# Mutating a minibinder against a HicB family nuclease

The binder covered a surface of strands, helices and loops on an RNase H-like HicB family nuclease from Dyadobacter, where aromatic side chains lay among polar and charged ones.

Target sequence: MSHIEMNILGEAGNDLLDRLKLLPHEVVGTLRIFSGQQGEYWVGIIPSLNVSGYGENEVDAFEALKENLDTFFEDLFQLSEAERGIAMANIGWKTEKTFPKKFSNSYVDEQKVLKNFDHPEQVKKSILQTA

Starting binder, 81 residues: MSEEKLEEVRKKVREIEKKYDFPPGNFKLEPDPEAEEGEERVILEFYLSGDTRRLYRAFQEIFLLLRNKGIDHIMVPKKEN

Computed backbone of the complex, before any changes:
């Protein structure tokens, strides 16, 4: 699998739905990020995949998050296509019937995610796009 | 959460520490004192390491363990002095 390009956008859309298309040569998708202070660290969380990254500041936390997400995809792509579908379903993602390599996840328990932050009112909501 | 359930989880976390070559006590679990009645939640304290991949994989196994037992968690990173 090629290295996955990841770009973090600072503004979430109104019709937010996590989406992933898993192809042999690319991962194309949009993932919600919650980020903010936790203790001495900055943390970024992608709740739909339960992947997080920690750093001394926002930049370092997002770099760790990207590295961990890359590992998530590496491990996922060691599975067969059928096994990947099962793995995604086990963490709450749904396969689209007309395009079975596409997955979506509309559910995020925001209140549960916010409990991971010292200042839930200051939590930033961002978008990570892969290509 | 029963003490038996919590100790069972701690034992499995110690096995995960060994599997991924972490020192004993790198991952600590305590019941969250702010959990509401009927809610099972733990505070997962951990030390960050320079091997991000190894740490991530240990987290994924701990998260699966907790999820399978219906236990929520809060992550708390710690620095060693």
């Amino acid at each position: 699998m090629s290295h996955i390009e990841m770009n973090i956008l600072g503004e979430a859309g109104n019709d937010l739905l996590d989406r992933l298309k898993l192809l042999p040569h690319e991962v194309v998708g949009t993932l919600r990020i919650f980020s903010g202070q936790q203790g001495e660290y900055w943390v970024g969380i992608i709740p739909s995949l339960n992947v997080s990254g920690y750093g001394e500041n926002e930049v370092d936390a997002f770099e760790a998050l990207k590295e961990n997400l890359d590992t998530f995809f590496e491990d996922l792509f060691q599975l067969s296509e059928a096994e990947r579908g099962i793995a995604m379903a086990n963490i709450g993602w749904k396969t689209e019937k007309t395009f079975p390599k596409k997955f979506s996840n509309s559910y995020v328990d925001e209140q549960k995610v916010l409990k991971n932050f010292d200042h839930p009112e200051q939590v930033k909501k961002s978008i990570l796009q892969t290509a | 959460m029963s003490e038996e359930k919590l100790e069972e989880v701690r034992k499995k976390v110690r096995e995960i520490e060994k599997k991924y070559d972490f020192p004993p006590g790198n991952f600590k679990l305590e019941p969250d004192p702010e959990a509401e009645e009927g809610e099972e939640r733990v505070i997962l304290e951990f030390y960050l390491s320079g091997d991000t991949r190894r740490l991530y994989r240990a987290f994924q196994e701990i998260f699966l363990l907790l999820r399978n037992k219906g236990i929520d968690h809060i992550m708390v990173p710690k620095k060693e002095n």

However plausible, all structures and binding effects here were computed, not measured. Each mutant of the binder was built from and compared with the template, the best design up to that point.

## Mutant 1

With Arg57→Leu/Phe63→Met, the complex was predicted to be far less stable. On the binder's second helix, Arg57 had formed a salt bridge with target Asp75, and Phe63 had rested against target Asn50. Leucine could not pair with an acid, but without a reliable pose neither mutation could be singled out.

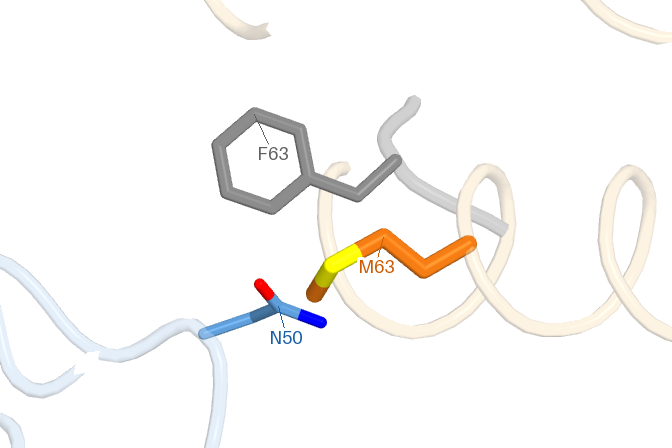
Phe63→Met beside target Asn50, with the old side chain gray, the new one orange and target residues blue. Dashes in these pictures mark polar contacts in a single prediction; the text goes by what most predictions agree on, which may be fewer bonds.

## Mutant 2

The Ile74→Tyr/Pro77→Phe mutant was expected to bind much less strongly. On the binder's third strand, Ile74 had touched target Asn116, while Pro77 had nestled among target Gln38, Tyr41 and Tyr54. No dependable pose emerged; two aromatic rings may have been too bulky here.

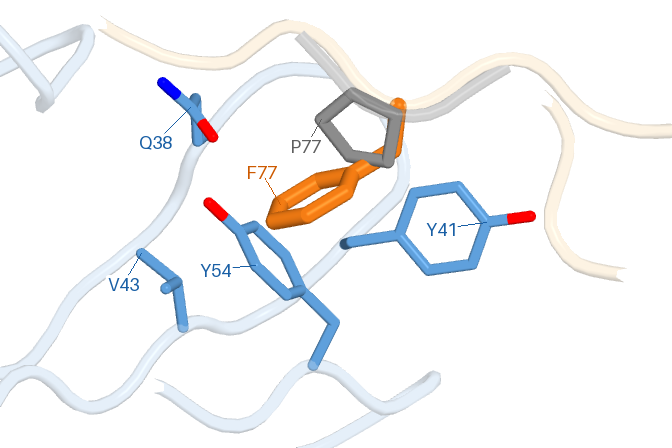
Pro77→Phe, laid onto the template's pose, with target Gln38, Tyr41, Val43 and Tyr54.

## Mutant 3

His73→Gln/Met75→Lys appeared beneficial to predicted binding. Lys75 kept the strand's backbone hydrogen bonds to target Gln38 and Asn116, and traded packing on target Tyr54 for a hydrogen bond to target Ser52. Position 73 stayed marginal, so that polar contact was the likelier, though unproven, explanation. This became the template.

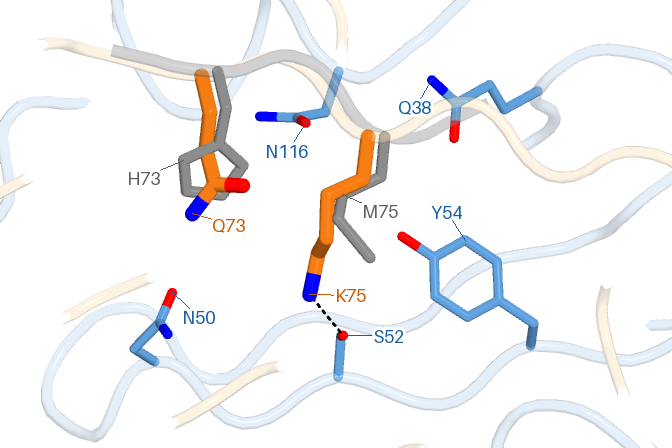
Met75→Lys and His73→Gln with target Gln38, Asn50, Ser52, Tyr54 and Asn116.

## Mutant 4

For Ile74→Asn/Lys79→Phe, computed affinity was far lower than the template's. Ile74 had leaned on target Lys115; Lys79, in a loop, had packed against target Glu40 and Tyr41 and paired with target Glu40 and Glu56. The mutations removed a hydrophobic side chain and a charge, but the pose was too uncertain to apportion blame.

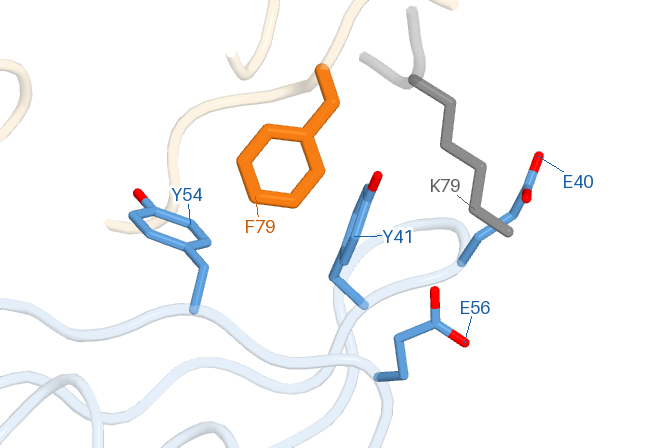
Lys79→Phe, laid onto the template's pose, with target Glu40, Tyr41, Tyr54 and Glu56.

## Mutant 5

Once the binder acquired Thr52→Arg/Val76→Gln, the modelled complex was more stable. Thr52 had only packed against target Glu67; arginine added a salt bridge to it and reached target Ala64 and Asn68. Gln76 hydrogen-bonded and packed with target Gln38, which valine had merely grazed. Either longer side chain could have helped, and both were carried forward.

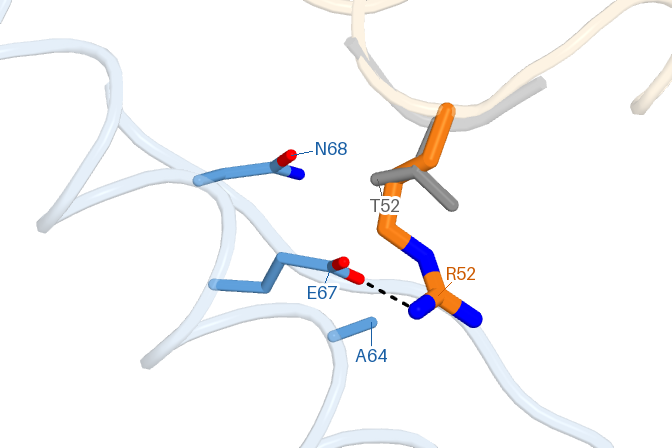
Thr52→Arg with target Ala64, Glu67 and Asn68.

## Mutant 6

The Tyr56→Asn/Ile74→Phe mutant was predicted to bind less strongly. The binder's helical Tyr56 had spanned target Val51, Asn68, Thr71 and Phe72. Asparagine, perhaps too short, held only Asn68, with a hydrogen bond to its backbone. Phe74 broadened its packing to target Gln38 and Phe117, but binder Gln76 lost hold of Gln38.

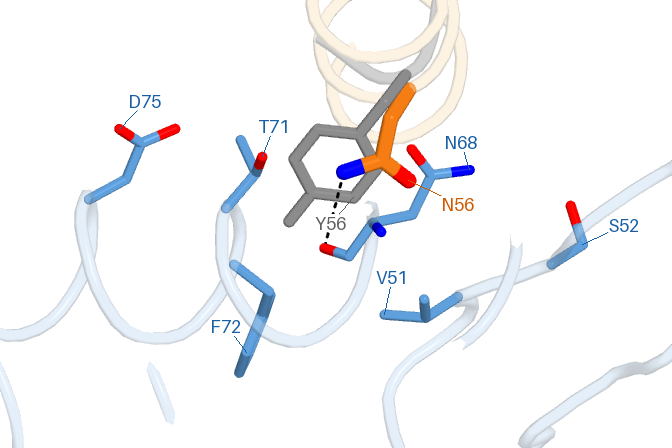
Tyr56→Asn with target Val51, Asn68, Thr71 and Phe72.

## Mutant 7

Glu36→Asp/Lys79→Ser appeared inconsequential for computed binding, and the template stayed. Loop position 36 only brushed target Lys115 in either form. Ser79 gave up lysine's packing and its salt bridge with target Glu56, but hydrogen-bonded to target Glu40, suggesting that a small polar residue could suffice.

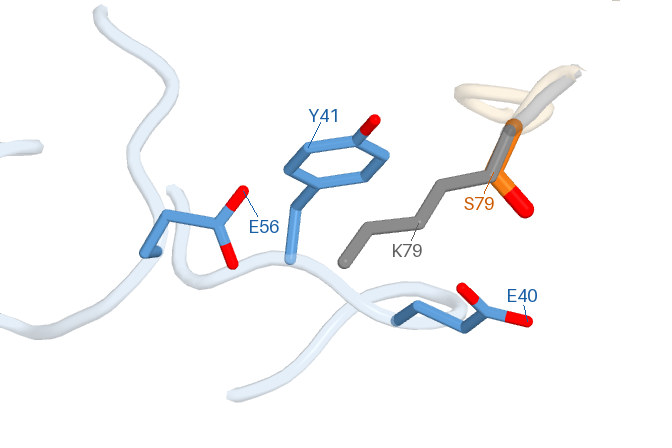
Lys79→Ser with target Glu40, Tyr41 and Glu56.

## Mutant 8

Arg53→Asn/Gln60→Val had lower predicted affinity than the template. Arg53 had hydrogen-bonded to target Thr71 and paired with target Glu74; asparagine scarcely reached Thr71. Gln60 had hydrogen-bonded to target Asn50 and the backbone of target Leu49, whereas valine made no lasting contact. Both helix positions seemed to need length and polarity.

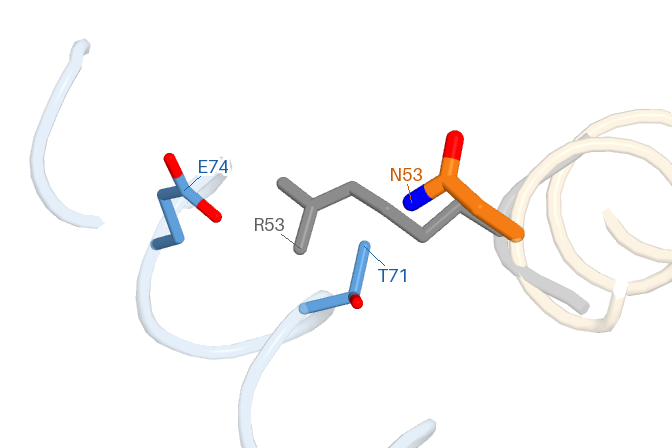
Arg53→Asn with target Thr71 and Glu74.

## Mutant 9

Given Phe46→Leu/Pro77→Ile, the complex was expected to be far less stable. Phe46, on the binder's second strand, had met target Tyr54, and Pro77 had packed against that ring and target Gln38 and Tyr41. Neither replacement kept a steady contact, so shape apparently mattered beyond hydrophobicity.

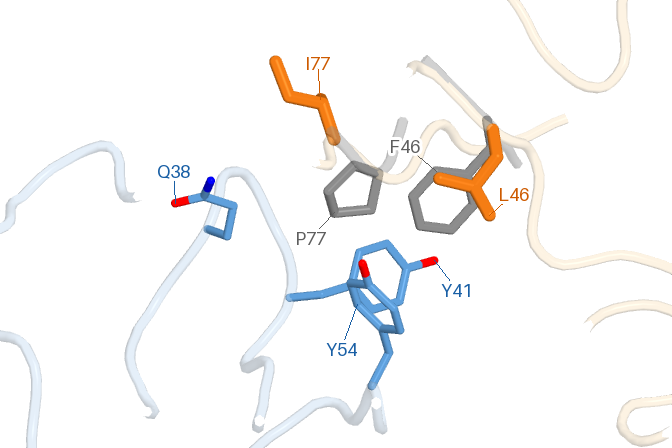
Pro77→Ile and Phe46→Leu with target Gln38, Tyr41 and Tyr54.

## Mutant 10

The Phe46→Leu/Lys78→Asn mutant was modelled as binding much less strongly. Leu46 again lost target Tyr54, while loop position 78 remained at the fringe of target Tyr41. Binder Gln76 also released target Gln38. The repeated loss implicated the missing aromatic ring, although Phe46→Leu was never tried alone.

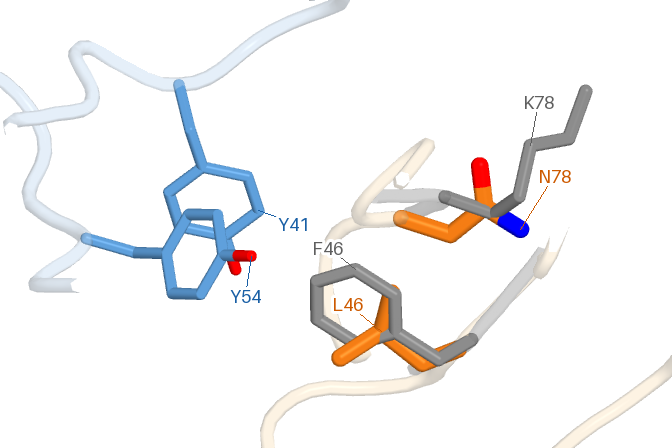
Phe46→Leu and Lys78→Asn with target Tyr41 and Tyr54.

## Mutant 11

Arg52→Thr/Lys75→Met appeared detrimental to predicted binding. Restoring these starting residues removed the salt bridge to target Glu67, the packing on target Ala64 and Asn68, and the hydrogen bond to target Ser52. Met75 regained a backbone bond to target Gln38, but binder Gln76 lost its contacts there. The result supported the two basic residues jointly.

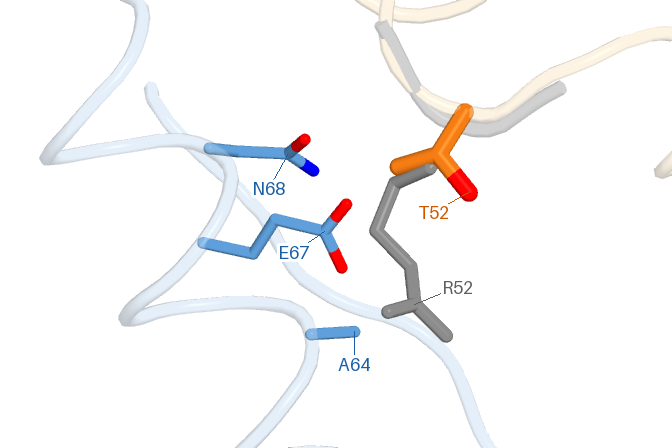
Arg52→Thr with target Ala64, Glu67 and Asn68.

## Mutant 12

For Tyr56→Gln/Ile74→Val, computed affinity was higher than the template's. Gln56 lost target Phe72 but, unlike the shorter asparagine, still packed against target Val51, Asn68 and Thr71. Val74 preserved the contact with target Asn116. Binder Arg57 settled against target Thr71 and Asp75, and binder Arg41 gained a hydrogen bond to Asn116. Smaller side chains may have let these neighbors fit better, and this became the template.

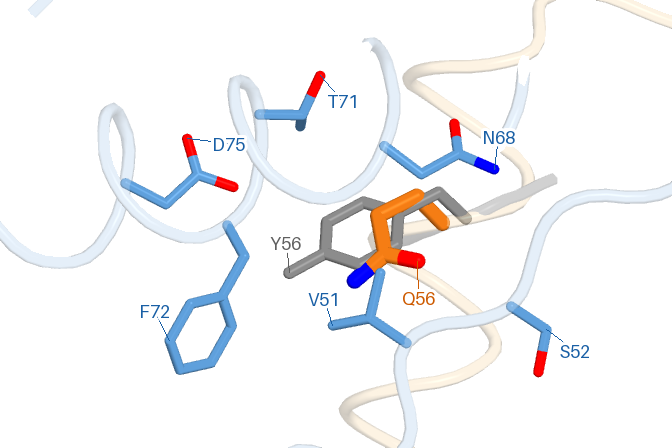
Tyr56→Gln with target Val51, Asn68, Thr71 and Phe72.

## Mutant 13

With Arg67→Thr/Lys79→Tyr, the modelled complex was less stable. Helical Arg67 had hydrogen-bonded to the backbone of target Asn90 and packed against target Ile91; threonine engaged neither. Tyr79 still lay against target Glu40 and Tyr41, trading the bridge to target Glu56 for a bond to Glu40's backbone. Since Ser79 had managed without that bridge, losing Arg67 seemed the likelier cause.

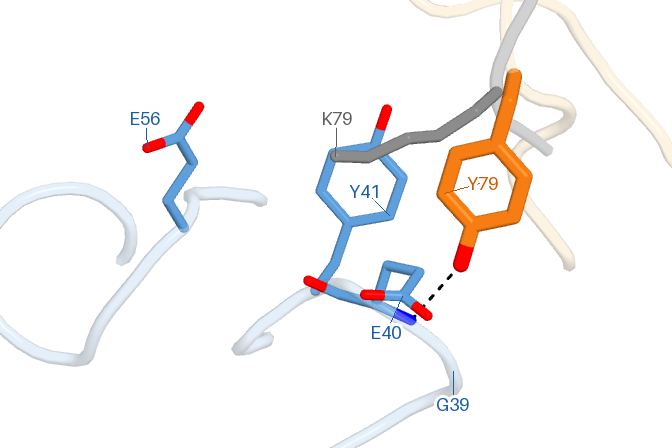
Lys79→Tyr with target Gly39, Glu40, Tyr41 and Glu56.

## Mutant 14

The Lys78→Ala/Glu80→Lys mutant was expected to bind about as strongly as the template, which was retained. Position 78 stayed peripheral. Lys80, replacing a glutamate with no stable contact, engaged target Glu40, Tyr41 and Glu56, but binder Lys79 let go of the latter two. One lysine apparently just replaced another.

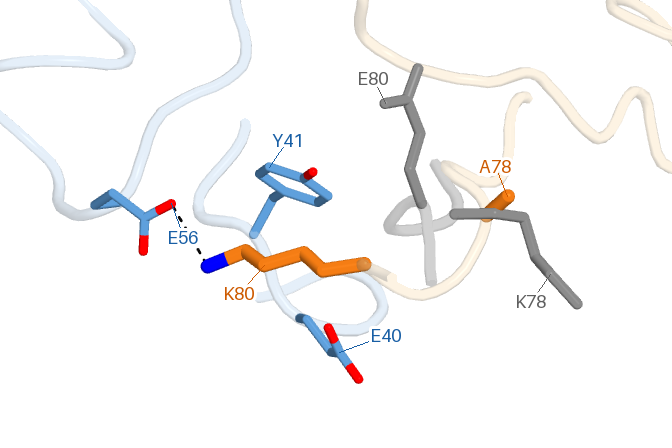
Glu80→Lys and Lys78→Ala with target Glu40, Tyr41 and Glu56.

## Mutant 15

Gln56→Asn/Phe59→Ser appeared highly detrimental to computed binding. Asn56 again held only target Asn68, losing target Val51 and Thr71. Phe59 had only skimmed target Asn50 and Tyr54, and serine skimmed Asn50 alone. Those contacts hardly explained so large a drop; the ring may also have supported the binder's fold.

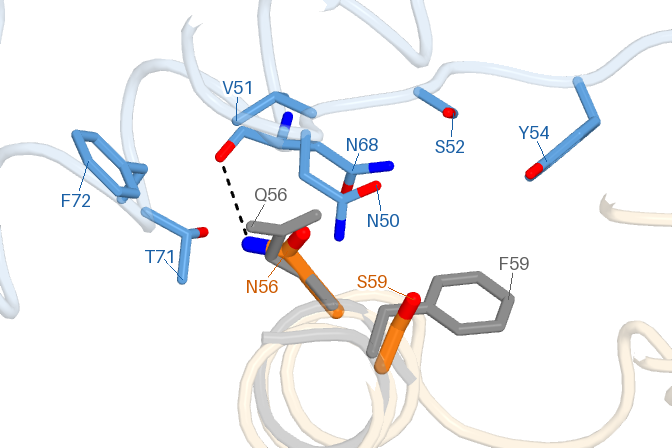
Gln56→Asn and Phe59→Ser with target Asn50, Val51, Tyr54, Asn68 and Thr71.

## Mutant 16

Arg57→Glu/Leu64→Met had far lower predicted affinity than the template. Arg57 had packed against target Thr71 and paired with target Asp75; glutamate instead placed a negative charge beside that acid. Met64 touched target Asn90 as leucine had. Charge reversal was the likelier cause, even though binder Arg53 took up a bridge to Asp75.

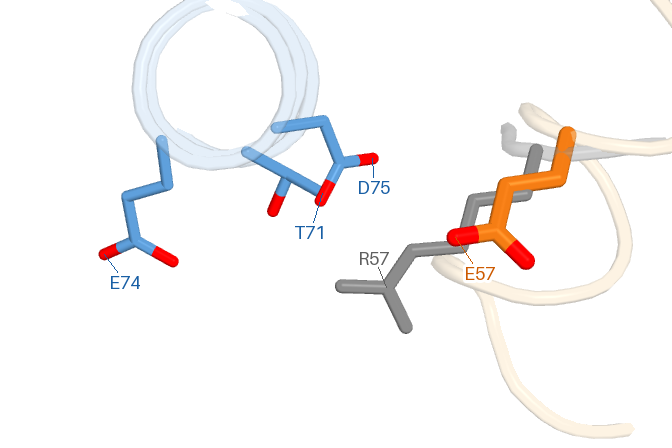
Arg57→Glu with target Thr71, Glu74 and Asp75.

## The resulting design

Mutant 12 was the best overall, with a confidently modelled interface and far better predicted binding than the start. It carried Thr52→Arg/Tyr56→Gln/His73→Gln/Ile74→Val/Met75→Lys/Val76→Gln.

Final sequence: MSEEKLEEVRKKVREIEKKYDFPPGNFKLEPDPEAEEGEERVILEFYLSGDRRRLQRAFQEIFLLLRNKGIDQVKQPKKEN

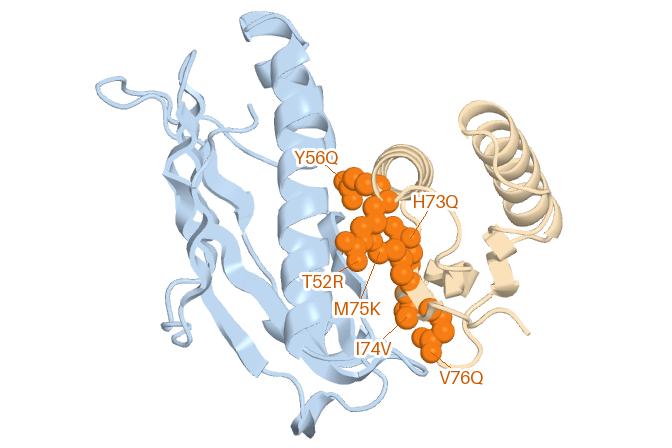
The final complex, with the target pale blue, the binder pale orange and side chains differing from the start as orange spheres.

## What the target wants from a binder

Because mutations came in pairs, individual preferences remained inferences. The predictions favored arginines at binder positions 52, 53 and 57, facing target Glu67, Glu74 and Asp75. They also favored long polar side chains along that helix: Gln56 reaching target Val51 and Thr71, Gln60 bonding to the backbone of target Leu49 and Asn50, and Arg67 to that of target Asn90.

On the binder's strands, they favored aromatic Phe46 and compact Pro77 against target Tyr54, a modest aliphatic residue at 74, and Lys75 and Gln76 bonding to target Ser52 and Gln38. Binder loop positions 36 and 78 to 80 tolerated some change.

They disfavored an acid or leucine at binder position 57, asparagine at 56, short side chains at 53, 60 and 67, aromatics at 74, and the tested replacements for Phe46 and Pro77.